Redesigning a nanobody against a YdhG-like protein from Maritalea

The target was a YdhG-like domain-containing protein from Maritalea.

Target sequence: MTEITPEQFLQTIEDPQRRADCTRIHDMMLAASDWPAKMWGPCVIGYSSYKYKYPSGHSGETFRIGFANRKNQITLYILWYPDKDDPLLAKLGKHKIGKGCLYIKRLSDIDESVLEQLIARAVREFGQRHEIVE

Starting nanobody, numbered sequentially along the chain: EVQLVESGGGLVQPGGSLRLSCVGSGRTSDLIFTGWYRQAPGQEPEFLARISRAKFIIYADSVKGRFTISRDLAKSTVYLQMDYLKPEDTAVYYCNALSSGHYERAWGQGTQVTVSS

Predicted structure:
């Protein structure tokens, strides 16, 4: 059984550029939230948590915001209802969006101050957009 | 390691203003954020404001519009300007910071603010 901290996980990233980018994103997540961080899978760092229960009766627990170090991209879980007309996304730089997430390849492709604003918005808006059992 | 020292507290009348200072020493270039909390006797600590390395600022709703956080990097100092003070603002005010090296939190010793006529 291996339970590593987010900081230990970051040190396992072999590519120096990717390691620096993920470490910087980790610091942004902490600055925006001041929430406790832990691993939520082999490559996912999550900040805080919440419990959910669907009308079907399915329930579970997951992180509030987070990111993953993927082979070809970094995935940031900070977009609950993405809108292509979002003015922050328009200023961000090179990215893609998906269902509830933002994809970037490297921080040098984007404006870090805009990314920090996006993360802070996700933190501020979390309670407004999620039903939390606890 | 980072050490923080607060100053600027004191006695002030309702409606008055104070500016608190938090002077950092040591490895202050490693800080992720610096912020302010307060604690009144018998109460839990209350978050007030936080400023990140990139100057992103977050305020607690209870102090928006009355308190302003700012930073002077050359002096390694973070300020909390407190306006329109109320008796409910009476507390010990603490600054804190989170460093990126060991992800450890540093706290100052606190400075007393008393708002009364």
């Amino acid at each position: 059984m291996t339970e590593i901290t987010p900081e230990q996980f970051l040190q396992t990233i072999e590519d120096p550029q990717r390691r620096a980018d993920c470490t910087r994103i980790h610091d942004m997540m902490l600055a925006a939230s001041d929430w406790p961080a832990k691993m939520w899978g082999p490559c996912v760092i999550g900040y805080s948590s919440y419990k959910y229960k669907y009308p079907s009766g399915h329930s579970g627990e997951t992180f509030r915001i987070g990111f993953a170090n993927r082979k070809n991209q970094i995935t940031l879980y900070i977009l609950w209802y993405p809108d292509k007309d979002d003015p922050l996304l328009a200023k961000l730089g090179k990215h893609k969006i998906g269902k509830g997430c933002l994809y970037i390849k490297r921080l040098s492709d984007i404006d870090e101050s805009v990314l920090e604003q996006l993360i802070a918005r996700a933190v501020r808006e979390f309670g407004q957009r999620h039903e939390i059992v606890e | 390691e980072v050490q923080l020292v607060e100053s600027g507290g004191g006695l002030v009348q309702p409606g008055g203003s104070l500016r608190l200072s938090c002077v950092g020493s040591g490895r202050t270039s490693d800080l992720i954020f610096t912020g302010w909390y307060r604690q009144a006797p018998g109460q839990e600590p209350e978050f007030l404001a936080r400023i990140s390395r990139a100057k992103f600022i977050i305020y607690a709703d209870s102090v928006k519009g009355r308190f302003t956080i700012s930073r002077d990097l050359a002096k390694s100092t973070v300020y909390l300007q407190m306006d329109y003070l109320k008796p409910e603002d009476t507390a010990v005010y603490y600054c804190n910071a989170l460093s990126s090296g060991h992800y450890e939190r540093a706290w100052g010793q606190g400075t007393q603010v008393t708002v009364s006529s």

All structures and binding effects described here were computed, and it would take experiments to confirm them.

Round 1 tried Ser52Leu in the nanobody's CDR2, which was predicted to diminish binding sharply. The serine had formed a hydrogen bond with Glu116, on one of the target's helices. A leucine side chain cannot make that bond, which may have contributed, but the variant had no reliable docked structure to inspect. The starting design remained the template, the best design so far.

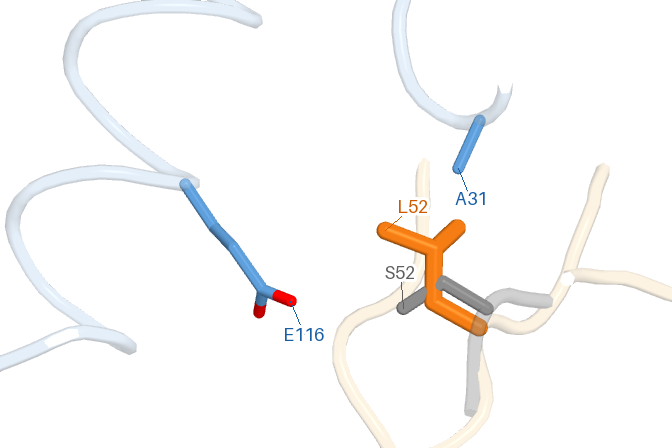
Ser52Leu near Ala31 and Glu116, with the old side chain in gray, the new one in orange and target residues in blue. Each close-up shows one of several predicted models, with close polar atoms joined by dashes; the discussion ignores those that don't recur across predictions.

Round 2 made Phe56Val, also in CDR2, and predicted binding got a large boost. Phenylalanine had rested against the target's Glu116, Gln117 and Ala120, whereas valine touched only Glu116. The nanobody's Ile58 also lost contact with the target's Ala32. These losses do not explain the gain, though the bulky ring may have been an awkward fit against the helix. This variant became the template.

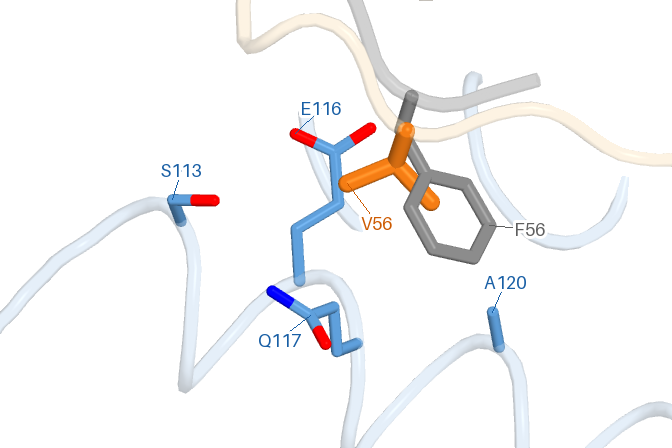
Phe56Val beside the target's Ser113, Glu116, Gln117 and Ala120.

In round 3, the CDR3 substitutions Ser99Gln/His102Glu/Tyr103Thr were predicted to diminish binding greatly, and no dependable complex emerged. Ser99 and His102 had made no lasting contact with the target. Tyr103, however, had lain against the target's Glu7, His26, Asp27 and Leu30 and hydrogen-bonded to Asp27. Its loss was the likeliest cause, although the combination could not establish that.

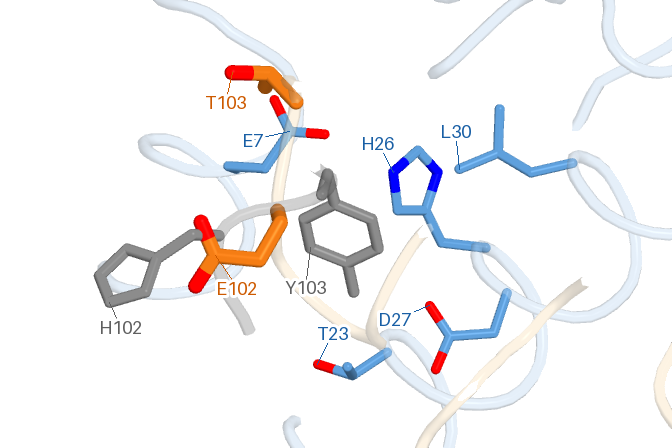
Tyr103Thr and His102Glu with the target's Glu7, Thr23, His26, Asp27 and Leu30.

Round 4 combined Ser52Asn/Val56His/Tyr103Asn. Predicted binding fell steeply, again without a trustworthy placement on the target. The substitutions altered both Ser52 and Val56, which had met the target's Glu116, and swapped the broad tyrosine ring for a small amide. Any of them could have been responsible, and none was kept.

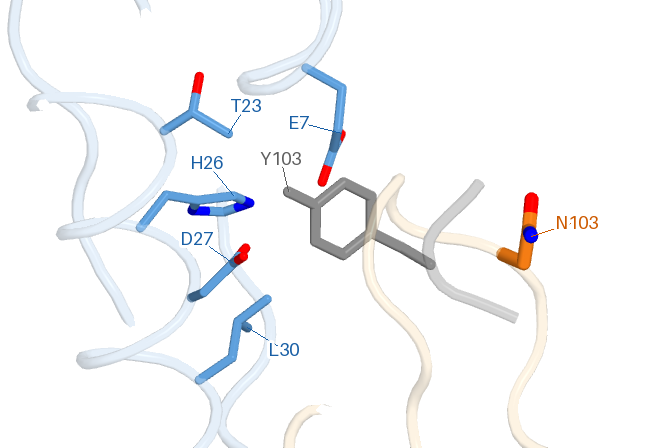
Tyr103Asn, overlaid on the earlier design's pose, with the target's Glu7, Thr23, His26, Asp27 and Leu30.

Round 5 returned to Ser52Leu, now alongside Val56, and it was predicted to diminish binding. This time the modelled leucine nestled against the target's Ala31, Ala32 and Glu116. The backbones of nanobody residues Ala54 and Val56 gained hydrogen bonds to Glu116, and Val56 reached the target's Gln117. Those gains apparently did not make up for losing the serine's hydrogen bond and the contact between the nanobody's Phe33 and the target's Leu30. The template kept its serine.

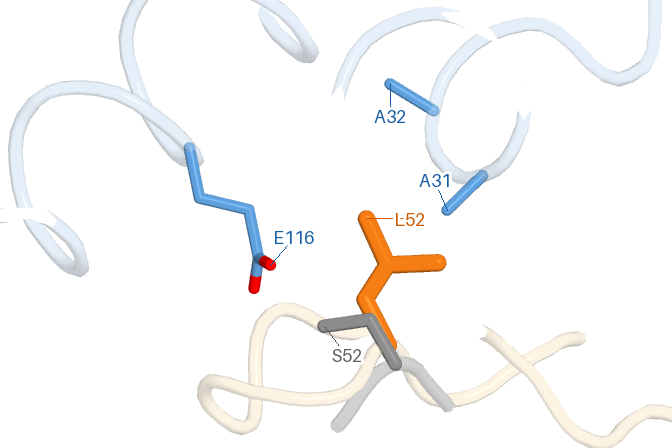
Ser52Leu with the target's Ala31, Ala32 and Glu116.

For Arg50Glu in round 6, the predicted drop in binding was large. This CDR2 arginine had hydrogen-bonded to the backbone of the target's Ala31, Ala32 and Ser33, at the end of a helix. Carbonyl oxygens exposed at a helix end suit a positively charged hydrogen-bond donor. Glutamate offers no donor and would bring negative charge near the target's Asp34, which may be why no convincing complex was found.

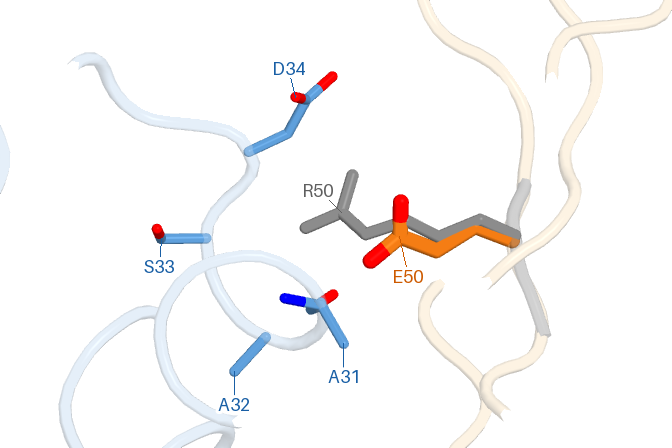
Arg50Glu, overlaid on the earlier design's pose, with the target's Ala31, Ala32, Ser33 and Asp34.

Round 7 tested Lys55Gly in CDR2, which left predicted binding essentially unchanged. Neither residue made a persistent contact with the target, so the lysine side chain seemed to contribute little. The template stayed as it was.

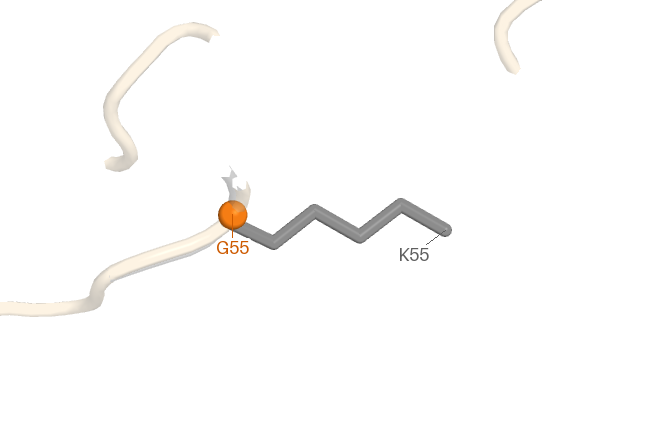
Lys55Gly, with no target residue close enough to be drawn.

Ser52Asp, in round 8, was predicted to diminish binding severely and gave no reliable binding position. The serine's hydrogen bond to the target's Glu116 would have been replaced by two carboxylates facing each other, making charge repulsion a plausible explanation.

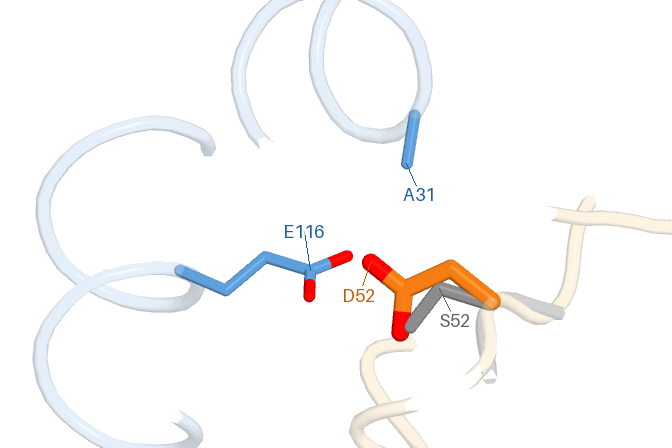
Ser52Asp, overlaid on the earlier design's pose, with the target's Ala31 and Glu116.

Round 9 introduced Tyr103Asp, at a heavy cost to predicted binding. The variant could not be placed on the target with confidence. Aspartate lacks the ring that had covered the target's His26 and Leu30, and its charge would probably be unwelcome between the target's Glu7 and Asp27.

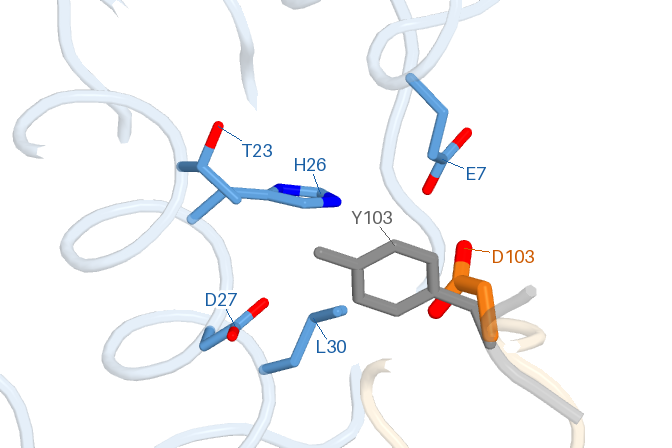
Tyr103Asp, overlaid on the earlier design's pose, with the target's Glu7, Thr23, His26, Asp27 and Leu30.

Round 10 brought together Ser52Leu/Ala54Leu/Arg105Lys, which was predicted to boost binding. Leu52 again sat against the target's Ala31, Ala32 and Glu116. Where Ala54 had only grazed the target, Leu54 lay along its Glu112, Ser113 and Glu116, and the backbone of nanobody residues 54 to 56 hydrogen-bonded to Glu116. Val56 picked up the target's Gln117, while Phe33 lost the target's Leu30. In CDR3, Lys105 preserved the arginine's salt bridge to Asp34 in a target loop.

Since Leu52 alone had been unfavorable, the gain presumably depended on one or both of its companions. The added packing at position 54 was a reasonable candidate, but it was not tested separately. All three substitutions entered the template.

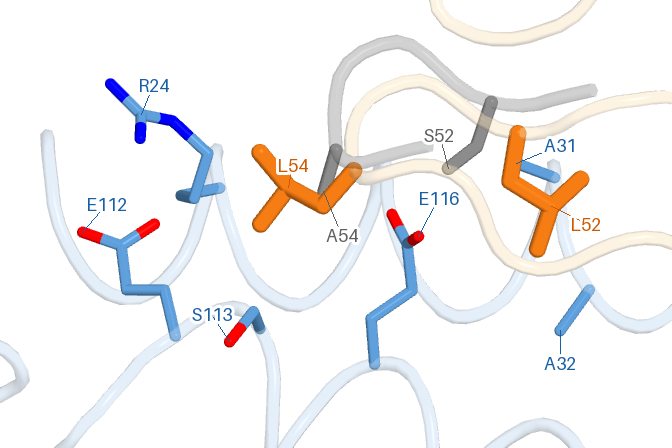
Ala54Leu and Ser52Leu with the target's Arg24, Ala31, Ala32, Glu112, Ser113 and Glu116.

Round 11 tried Tyr103Thr by itself, and it was predicted to diminish binding substantially. Threonine merely brushed the target's Glu7, giving up the tyrosine's contacts with His26, Asp27 and Leu30 and its hydrogen bond to Asp27. A hydroxyl on a short side chain was apparently no replacement for one on a long aromatic ring.

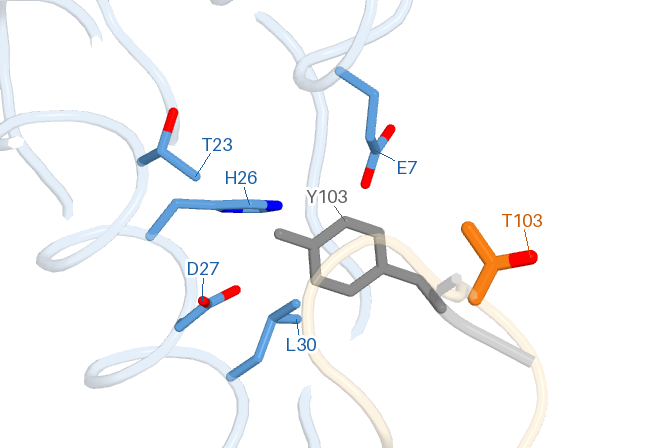
Tyr103Thr with the target's Glu7, Thr23, His26, Asp27 and Leu30.

With Ser29Glu in round 12, predicted binding held about level. This CDR1 position had no stable contact with the target before or after, which probably explained why it tolerated the charge. The substitution was not carried forward.

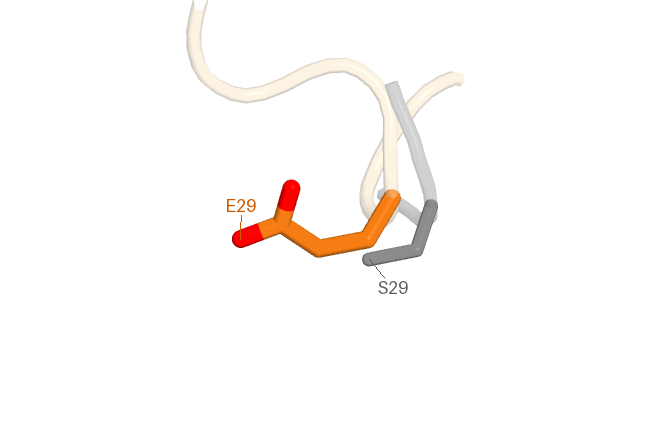
Ser29Glu, with no target residue near enough to be shown.

Round 13 revisited Lys55Gly on the current template, where it was predicted to boost binding. Lysine and glycine made the same backbone hydrogen bond to the target's Glu116, so the contacts alone did not explain the difference. That bond had been absent in round 7, and glycine's flexibility may have helped only once this part of the loop was gripping the glutamate. Gly55 joined the template.

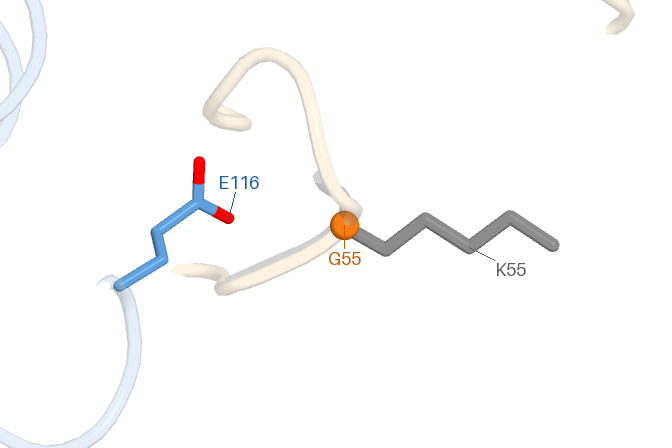
Lys55Gly beside the target's Glu116.

Round 14 made Leu54Val, and the computed result was a large decline in binding. Valine still touched the target's Ser113 and Glu116 but no longer reached Glu112. The backbone hydrogen bonds from nanobody residues 54 to 56 to Glu116 disappeared, as did Val56's packing against it. A shorter side chain, branched close to the backbone, seemed to unsettle the whole turn, so Leu54 stayed.

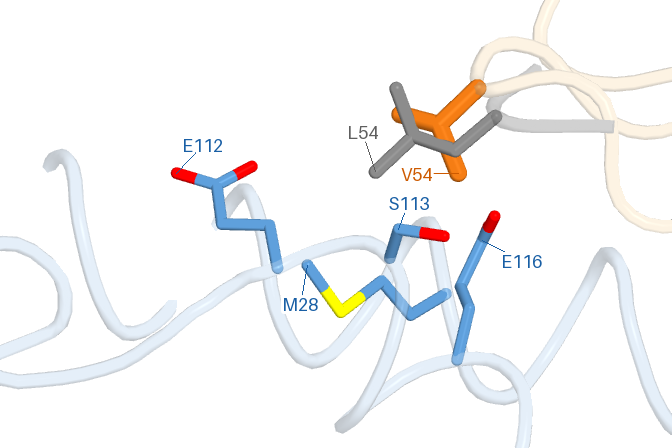
Leu54Val with the target's Met28, Glu112, Ser113 and Glu116.

In round 15, Arg50Gln was predicted to diminish binding strongly. Glutamine kept a hydrogen bond to the backbone of the target's Ala31 but lost those to Ala32 and Ser33. Together with round 6, this suggested that the helix end called for arginine's reach, positive charge and spread of donors.

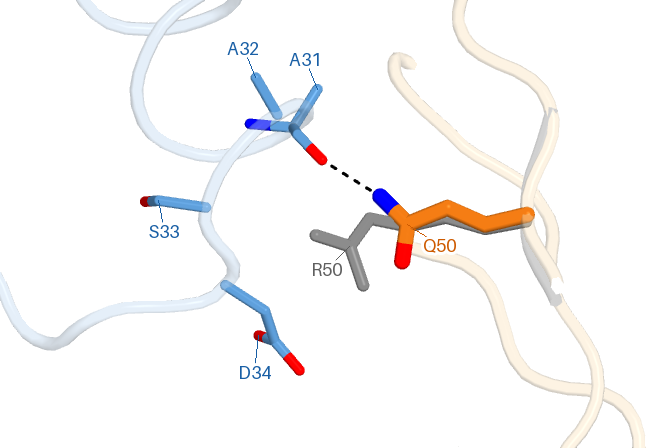
Arg50Gln with the target's Ala31, Ala32, Ser33 and Asp34.

Round 16 applied Leu52Gly/Tyr103Glu/Lys105Arg. Predicted binding dropped a long way, and no credible complex was obtained. Glycine removed the side chain that had met the target's Ala31, Ala32 and Glu116, while glutamate replaced the tyrosine ring with a negative charge beside the target's Glu7 and Asp27. Arg105 had paired with the target's Asp34 in earlier designs and seemed the least likely culprit, though the effects could not be separated.

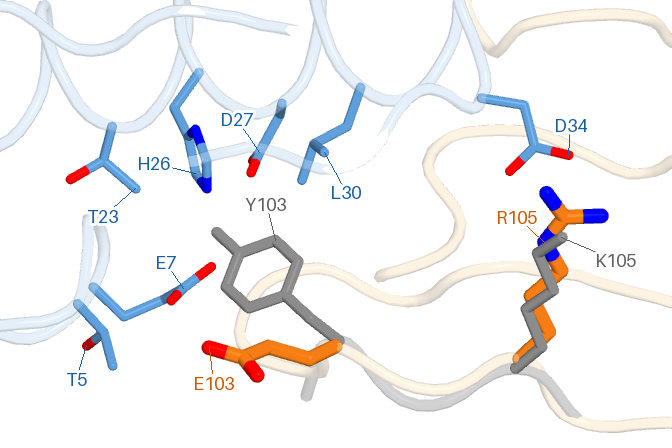
Tyr103Glu and Lys105Arg, overlaid on the earlier design's pose, with target residues including Glu7, His26, Asp27, Leu30 and Asp34.

Round 17 reversed a CDR2 charge with Arg53Glu, which was predicted to diminish binding by a wide margin. Arg53 had formed a salt bridge with the target's Glu112 while sitting close to the like-charged Arg24. Glutamate paired with Arg24 instead, but the Glu112 bridge was gone. The nanobody also lost hydrogen bonds from Arg50 to the target's Ser33 backbone and from Ser100 to the target's Asp27. Relieving a local repulsion thus appeared to disturb the fit elsewhere.

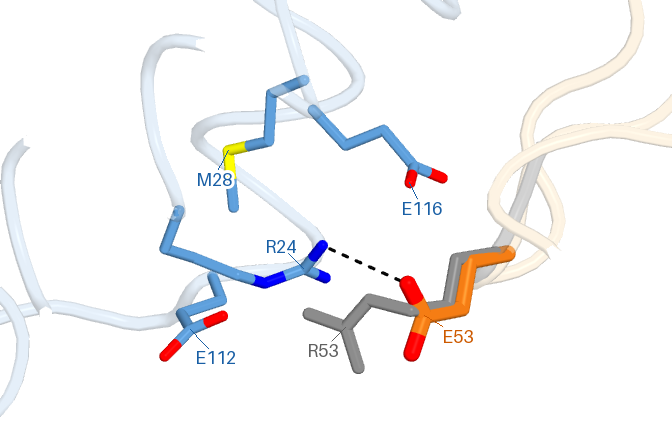
Arg53Glu with the target's Arg24, Met28, Glu112 and Glu116.

The best design overall was the template from round 13, carrying Ser52Leu/Ala54Leu/Lys55Gly/Phe56Val/Arg105Lys. It had a confidently modelled interface and was predicted to bind far better than the starting nanobody.

Final sequence: EVQLVESGGGLVQPGGSLRLSCVGSGRTSDLIFTGWYRQAPGQEPEFLARILRLGVIIYADSVKGRFTISRDLAKSTVYLQMDYLKPEDTAVYYCNALSSGHYEKAWGQGTQVTVSS

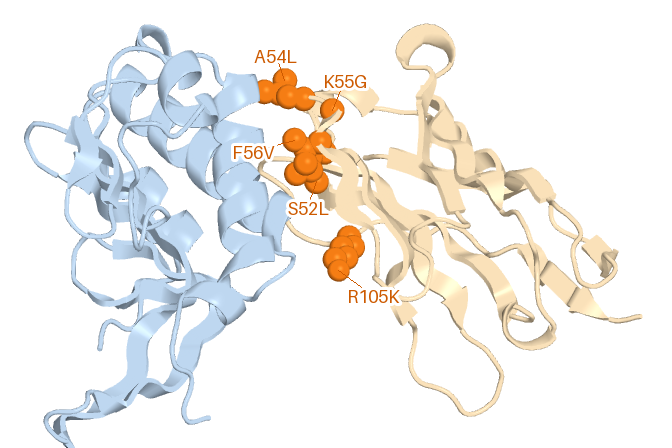
The final complex, with the target in pale blue, the nanobody in pale orange and side chains that differ from the start as orange spheres.

Against this target, the predictions favored a nanobody with Tyr103 spread across the target's Glu7, His26, Asp27 and Leu30, Arg50 bonding to the target backbone from Ala31 to Ser33, and Arg53 paired with the target's Glu112. They also favored a CDR2 turn whose backbone held the target's Glu116, with leucine at 54, glycine at 55 and a compact valine at 56. Leucine at 52 was favored only in combination with Leu54 and Lys105. Either lysine or arginine at 105 could pair with the target's Asp34. The nanobody's Ile32, Phe33, Tyr37, Ile58 and Ser100 added contacts but were never varied.

The predictions argued against acidic residues at nanobody positions 50, 52, 53 and 103, all near target carboxylates, and against shorter side chains at 50, 54 and 103. They also favored judging each CDR2 substitution together with its neighbors, since the same change could fare differently as the loop around it changed.